# Designing an antibody Fv against a viral tail protein

The target is a tail protein from a viral metagenome.

Target sequence: MVDALLKPIQKARIHNIAVSSGADFLATDLSPSKPPTLFRVMISVDTATRFSAYLIFNGADVVISHFNQGIDLVANCLYIFDILVGSLDTINFIVDDDVTINDFTVQEITAGTQ

Starting VH and VL, each numbered sequentially: VH: QVQLQQSRAELARPGASVKMSCKASGYNILLGTIQWVKQRPGQALEWIGYIRLAIDSIKNNQKFKDKATLTADKSSSTAYMQLSSLTSDDSAVYYCARSRQYESYWGQGTTLTVSS VL: DIVLTQSPAILSVTPGDSVSLSCRASQSIKDVLHWYQQRSHESPRLLITYATILASGIPSRFSGNGSGTDFTLNINSVETEDFGMYFCQQDLRSPFTFGGGTKLEIK

Computed backbone of the complex, before any changes:
Amino acid sequence: MVDALLKPIQKARIHNIAVSSGADFLATDLSPSKPPTLFRVMISVDTATRFSAYLIFNGADVVISHFNQGIDLVANCLYIFDILVGSLDTINFIVDDDVTINDFTVQEITAGTQ
Amino acid sequence: QVQLQQSRAELARPGASVKMSCKASGYNILLGTIQWVKQRPGQALEWIGYIRLAIDSIKNNQKFKDKATLTADKSSSTAYMQLSSLTSDDSAVYYCARSRQYESYWGQGTTLTVSS
Amino acid sequence: DIVLTQSPAILSVTPGDSVSLSCRASQSIKDVLHWYQQRSHESPRLLITYATILASGIPSRFSGNGSGTDFTLNINSVETEDFGMYFCQQDLRSPFTFGGGTKLEIK
């Protein structure tokens, strides 16, 4: 029997921090703890900007994912996004513009097993 | 390891343009930023701008907006800076530098001499 | 633009002395301040990142402190290879800016 209860684990938090365009949100890239891994990202910024993740596959190949289908986030609105990250991969986050991050969290959502 | 190899020294006439290169090796050029810095003898370092290839973002210091054009080629892992309408004030050493998280690596510099 | 003011402009010391170099920002840059060393005819080398974090391969005689607007680079027991230029940089807000530098020279 598989435990269907999702178990979120907070992987990162940023609150009221200014970031520059193109600078990584996190000093260390995030890794999933076990597959399958869903990262739930919550973000609010003080200025409209495009929000993106980059995934590093197998330590080398980089793929860019533009959240909100590449449409700028509206300033001071809270957004929630889900993104899949493989067990051999890492993820980090960037914005196109200088902004203050009002709030940013990443939770790892893993399926429980019995 | 991470290396930034810059193109060789340039000698140019006033009014000309030059294009310098900065070839990245030892890492994926999509990671971090490539910034360009001007250093004239006896003067402070000046930030020209950067390119973040991962998001196709180019930011220029407004001081250099009409002077420097930044580009990059993902397939060759090479960043470029073109300087236009050269004057003697453009004579300097130009560095490219890769910055990511806790790391910053600098190229060896390209010396530009502008003389009539 | 965020102005970084370094002092002193020149610091003359004997090997073995301990020194402190100052960098002051015109507005808060939190801890987003980096220290570089540039020896004569060389490219800059990162010493300290985010005000306090020692870069890989840098001797422990180098240290940094500060946050907000006032930052210090410390060199305990200066060695002969330490002479050269030192400058700070902020890359919190565009345009990124550098301090004017401090020259560390032999007395």

Nothing here is measured in a laboratory: every structure and outcome is a computed prediction.

## CDR-H3 and its neighbouring loops

Is a colleague justified in thinking that the VH A54W, VH Q101Y mutant binds more poorly than the starting design?

Yes, predicted binding is far weaker. Originally, VH A54 rests against target I64, while VH Q101 hydrogen-bonds to target D24 and D29. The mutant cannot be placed reliably on the target, so its contacts are unknown. Either large ring may crowd its site.

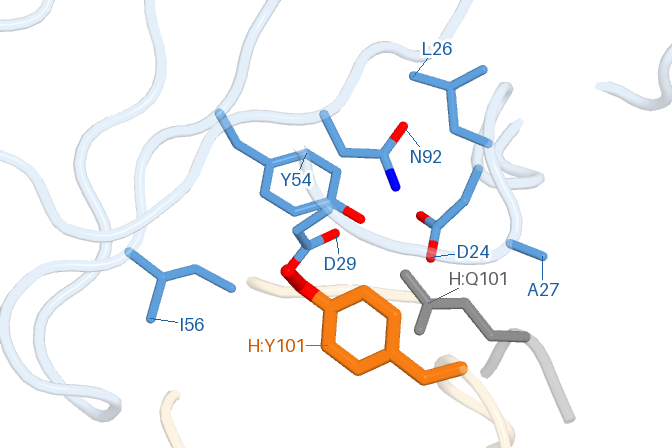
VH Q101Y is shown with the old side chain gray, the new one orange, and target residues, including D24, A27 and D29, blue. Each close-up shows one of several predicted models, with close polar atoms joined by dashes; the description keeps to bonds found in a majority of the models.

Is complex formation favoured or disfavoured by VH R100K with VL S94D and F96W?

It is predicted to be strongly disfavoured. Lysine keeps the arginine's salt bridges to target D24 and D29 and its hydrogen bond to target Y54, but the binder shifts and VH Y50 loses a hydrogen bond to target S21. Neither new VL residue makes a lasting contact. VL S94 grazes target D98, so an aspartate there might be repelled, though the three mutations cannot be separated.

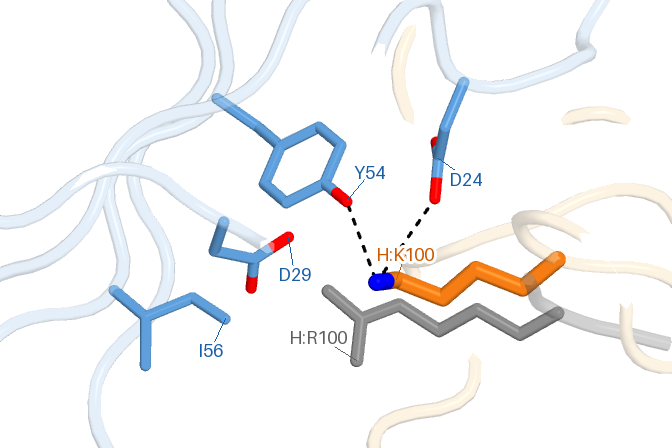
VH R100K is shown with target D24, D29, Y54 and I56.

Would VH R100F with VL L92Q count as affinity maturation?

No, predicted affinity erodes sharply. Phenylalanine lies against target D29 but has no charge to replace the salt bridges. VL Q92 gives up the leucine's packing against target A18 and its backbone hydrogen bond to target S20. The binder also moves, and VH N28 and L31 lose their packing against target V62.

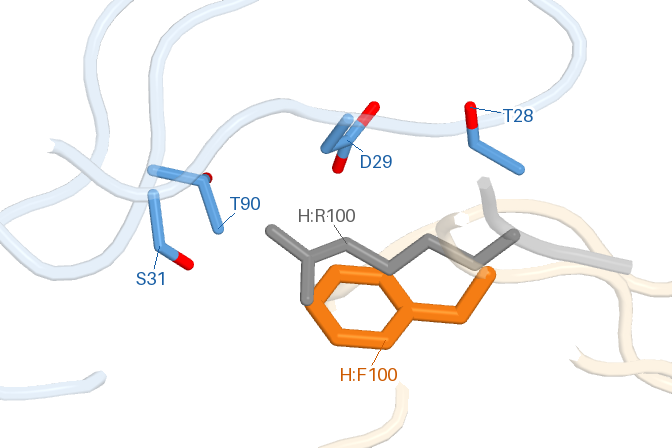
VH R100F is shown near target T28 and D29, with the old binder laid onto the new pose.

In brief, what is the expected effect of VH L31I with VL L92N and S94M?

They are expected to diminish binding. VH I31 keeps the leucine's contacts with target Y54, I56 and V62 and adds a backbone hydrogen bond to that tyrosine, while VL M94 gains one to target D98. However, VL N92 only skims target A18 and S20, and VH R100 loses its hydrogen bond to target Y54. These losses may outweigh the gains.

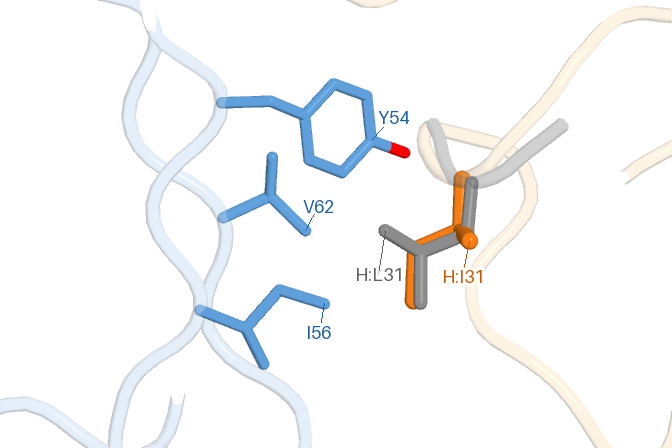
VH L31I is shown with target Y54, I56 and V62.

Do VH Y50V and R100M weaken or strengthen binding?

They weaken predicted binding greatly, and no dependable complex emerges. Valine lacks the hydroxyl that VH Y50 offers target S21, and uncharged methionine cannot form salt bridges with target D24 and D29. Either loss could contribute.

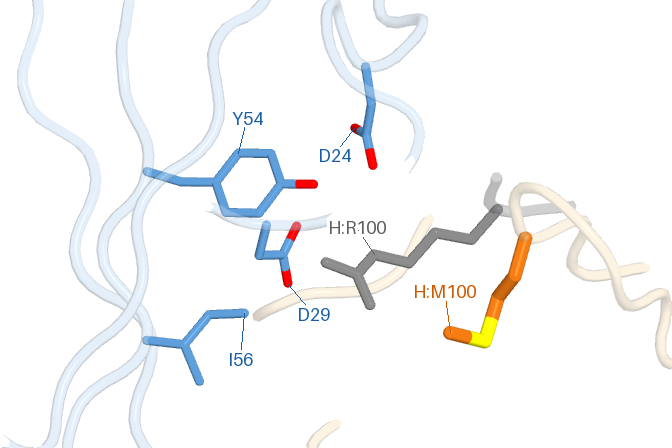
VH R100M is laid onto the earlier design's pose, beside target D24, D29 and Y54.

If we make VH L30M, VH R100L and VL R93N, do we lose affinity?

Yes, predicted affinity falls steeply, and the binder's position becomes uncertain. Beforehand, VH L30 touches target V62 and VL R93 only brushes target D98. Removing the charge of VH R100 from beside the target's aspartates is a plausible cause, although this position is never changed alone.

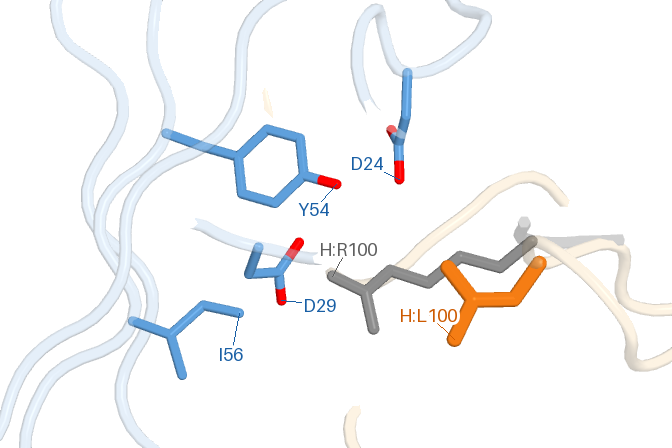
VH R100L is laid onto the earlier design's pose, beside target D24, D29 and Y54.

## CDR-H1, CDR-L3 and their surroundings

Is it true that the VH L30F, VH S57Y mutant binds more poorly than the best design so far, still the starting one?

Yes, its modelled binding is weaker. VH F30 meets target V62 as leucine does, and VH Y57, like serine, hardly reaches target S21 and D96. VH I55 even gains contact with target H66, so the contacts do not explain the decline.

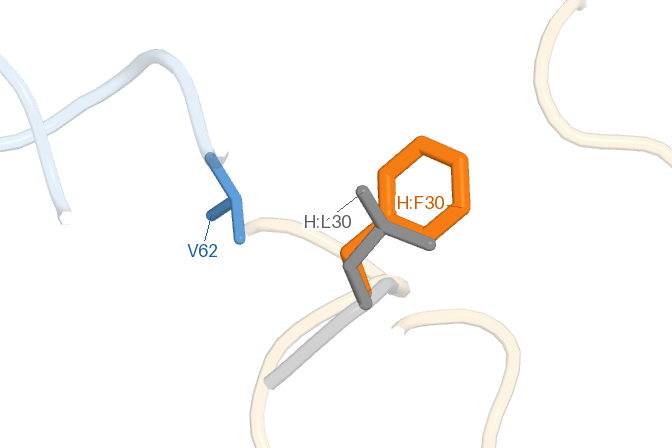
VH L30F is shown with target V62.

Do VH Y102W and VL S94I favour or disfavour complex formation?

They are predicted to favour it, and both are carried forward. VH W102 lies against target A27, as the tyrosine does. Where VL S94 only grazes target D98, isoleucine packs against it and makes a backbone hydrogen bond. VH T33 and Y50 also gain contacts with target G22, although VL D91 loses its bond to target S20. The larger, branched VL side chain may seat its loop better, but the tryptophan could contribute too.

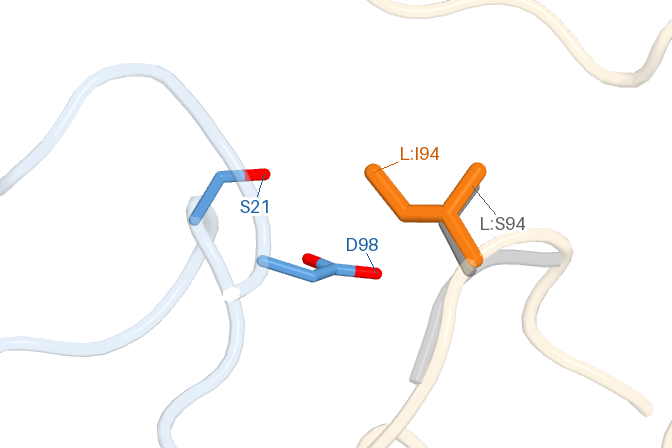
VL S94I is shown with target S21 and D98.

## CDR-H2 and CDR-H3

Would VH A54V, S57N and K59R together mature affinity?

Yes, predicted affinity rises, and this mutant becomes the best design so far. VH V54 reaches target Y54 as well as I64. VH R59 preserves the lysine's salt bridge to target D97 and hydrogen bond to the target D96 backbone, while VH N57, like serine, makes little contact. VH Y50 loses hydrogen bonds and VH R52 loses its salt bridge to target D24, so the contacts give no clear reason for the gain.

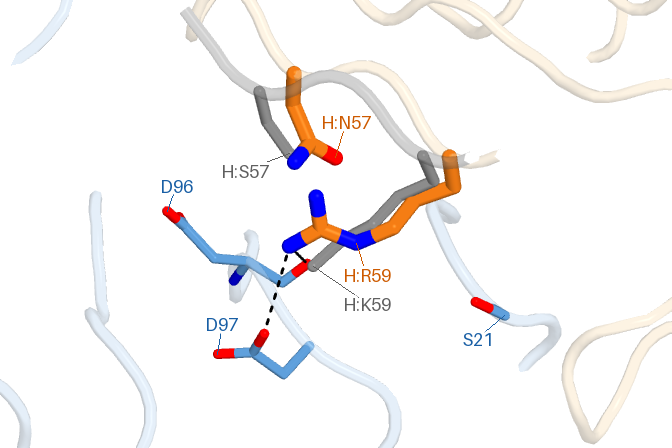
VH K59R and S57N are shown with target S21, D96 and D97.

What effect on binding should we expect from VH Y50F and R59K?

Binding is expected to diminish. VH F50 loses the tyrosine's contact with target G22, and VH K59 no longer holds target D96 and D97, although VH N57 gains a hydrogen bond to target S21. Lysine reaches both aspartates in an earlier design, which suggests that its surroundings are responsible.

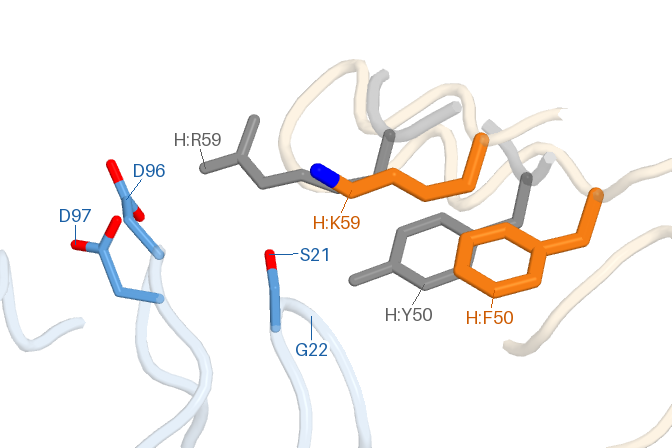
VH R59K and Y50F are shown with target S21, G22, D96 and D97.

Is binding weakened or strengthened by VH Q101N with VL I94L?

It is greatly weakened in the prediction. The shorter VH N101 still hydrogen-bonds to target D29, but neighbouring contacts rearrange: VH W102 gains target F25 and L26, while VH R100 loses its salt bridge to target D24. VL L94 loses the isoleucine's packing and backbone bond with target D98. Side-chain length or branching may matter even when the chemistry is conserved.

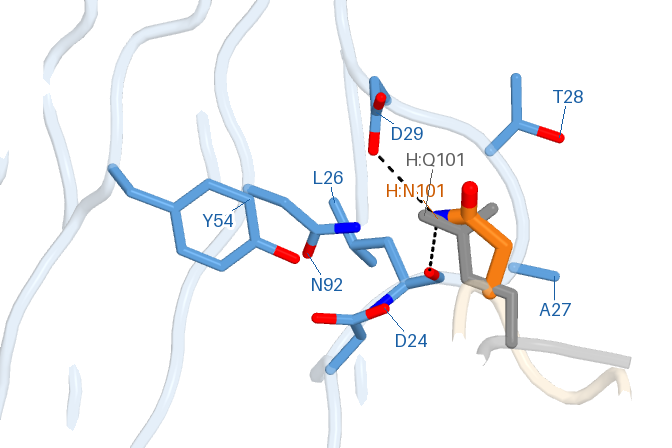
VH Q101N is shown with target D24, L26, A27 and D29.

If we make VH Y50F, V54A and R59K, do we lose affinity?

No, we gain predicted affinity, and all three mutations are carried forward. VH F50 packs against target S21 as well as G22, VH A54 keeps the valine's contacts with target Y54 and I64, and VH K59 holds target D96 and D97. The backbones of VH L30 and G32 gain hydrogen bonds to target Y54, while VH R100 loses its own.

Only V54A distinguishes this mutant from the earlier VH Y50F, R59K pair, so it turns a predicted loss into a gain in this setting. The smaller side chain may let the surrounding loops settle closer.

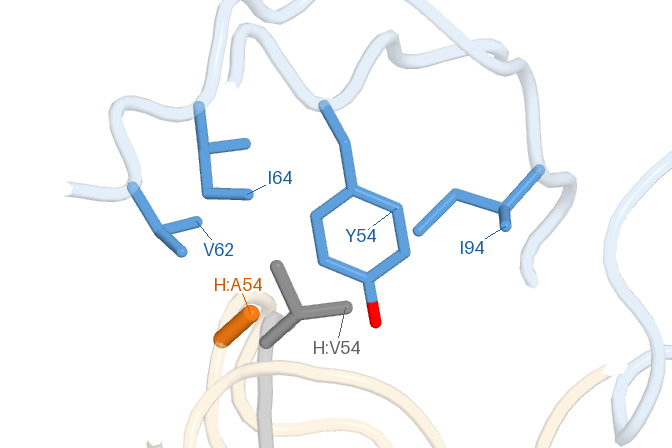
VH V54A is shown with target Y54, V62, I64 and I94.

A colleague suspects that VH A54L with Q101D binds more poorly than the best design so far. Is that so?

Yes, it is predicted to bind far more poorly, with no trustworthy placement on the target. VH Q101 hydrogen-bonds to target D29 and the backbone of target L26 and A27. Aspartate would bring negative charge to this acidic region, and leucine may overfill the alanine's place beside target Y54 and I64.

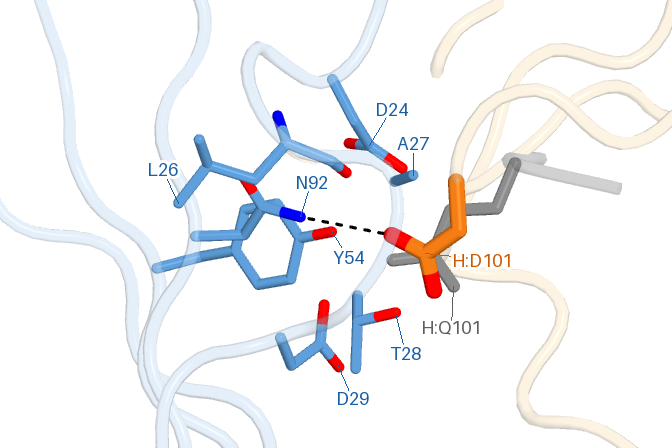
VH Q101D is shown with target D24, L26, A27 and D29.

Is the complex favoured or disfavoured by VH R52H, N57S and Q101N?

It is computed to be heavily disfavoured. VH R52 hydrogen-bonds to the backbone of target S21, G22 and A23 and forms a salt bridge with target D24. Histidine, shorter and mostly neutral, retains only the contacts with target G22 and Y54. VH S57 loses the asparagine's hold on target D96. VH N101 remains well bonded, so the CDR-H2 losses offer the readier explanation.

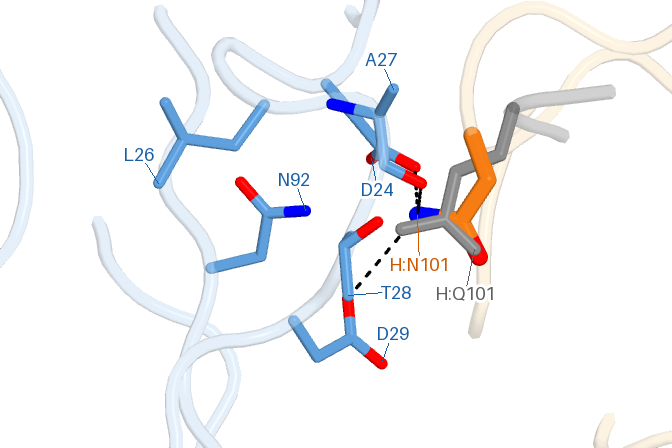
VH Q101N is shown with target D24, A27 and D29.

## CDR-H2 and CDR-L3

Would VH A54W, VH N57Y and VL F96Y be an affinity-maturing combination?

No, predicted affinity drops severely, and the new contacts cannot be assigned. Beforehand, VH A54 meets target Y54 and I64, VH N57 bonds to target D96, and VL F96 rests on target S20. Every replacement is larger, so crowding is plausible.

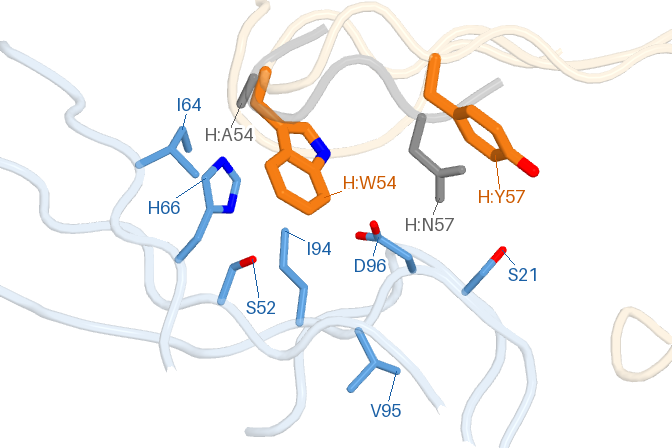
VH A54W and N57Y are shown with target I64, H66, I94 and D96.

What is the expected effect of VH T33K, VH F50I and VL L92A?

They are expected to reduce binding greatly. VH T33 and F50 both lie against target G22, and neither replacement keeps a stable contact. VL A92 loses the leucine's contact with target A18. The exposed backbone at a glycine may suit a compact residue and a flat ring better than lysine and isoleucine.

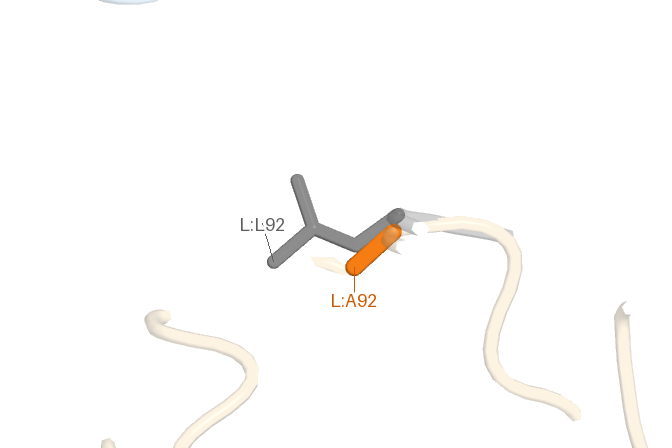
VL L92A is shown with the old binder laid onto the new pose and no target residue close enough to draw.

Do VH F50Y, R52N and N57S weaken or strengthen binding?

They weaken modelled binding by a wide margin. VH Y50 trades packing for hydrogen bonds to target S21, but VH N52 keeps only the arginine's bond to target G22. VH S57 and K59 both lack the earlier bonds to target D96. Earlier best designs accommodate VH Y50 and S57, making the lost arginine the likeliest cause.

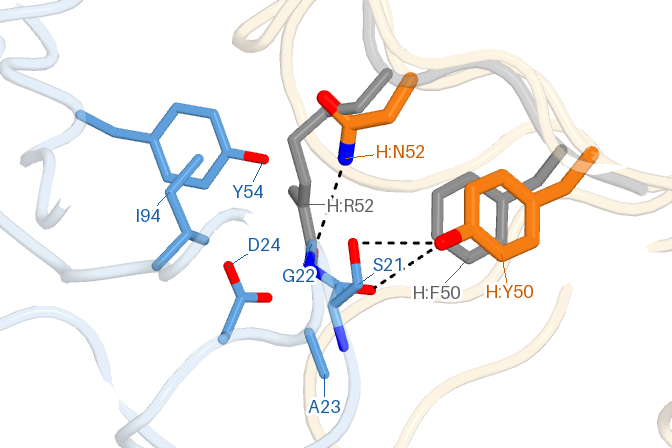
VH R52N and F50Y are shown with target S21, G22, A23 and D24.

## The whole interface

The best design overall carries VH Y50F, S57N and Y102W with VL S94I, and is predicted to bind far better than the starting design.

Final sequence: VH: QVQLQQSRAELARPGASVKMSCKASGYNILLGTIQWVKQRPGQALEWIGFIRLAIDNIKNNQKFKDKATLTADKSSSTAYMQLSSLTSDDSAVYYCARSRQWESYWGQGTTLTVSS VL: DIVLTQSPAILSVTPGDSVSLSCRASQSIKDVLHWYQQRSHESPRLLITYATILASGIPSRFSGNGSGTDFTLNINSVETEDFGMYFCQQDLRIPFTFGGGTKLEIK

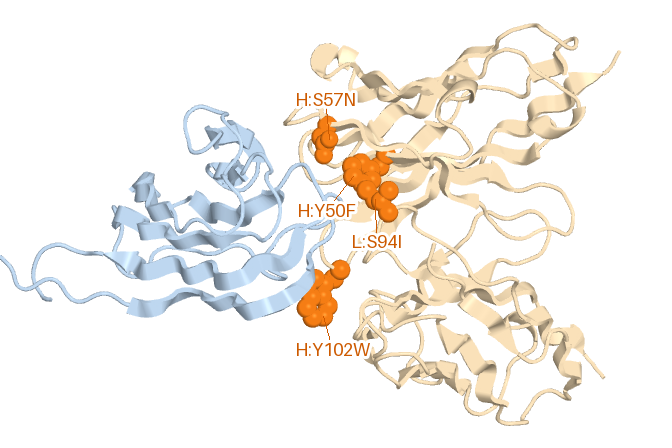
The final complex is shown with the target pale blue, the binder pale orange and the side chains that differ from the start as orange spheres.

The predictions favour positive charge facing the target's aspartates: VH R52 at target D24, VH R100 at target D24 and D29, and lysine or arginine at VH 59 for target D97. Neutral amides add hydrogen bonds, with VH Q101 at target D29 and VH N57 at target D96.

They also favour close-fitting nonpolar contacts. VH L30 and L31 cover the patch formed by target Y54, I56 and V62. Aromatic rings suit VH 50, against target S21 and G22, and VH 102, against target A27. VH 54 does best small, with alanine preferred alongside VH F50 and K59. VL L92 and I94 engage target A18 and D98 respectively.

The predictions argue against replacing VH R52 or R100, putting bulky residues at VH 54, changing the length or charge of VH Q101, and making VL 92 small or polar. Most of these preferences are inferred from combined mutations, so each may depend on its neighbours.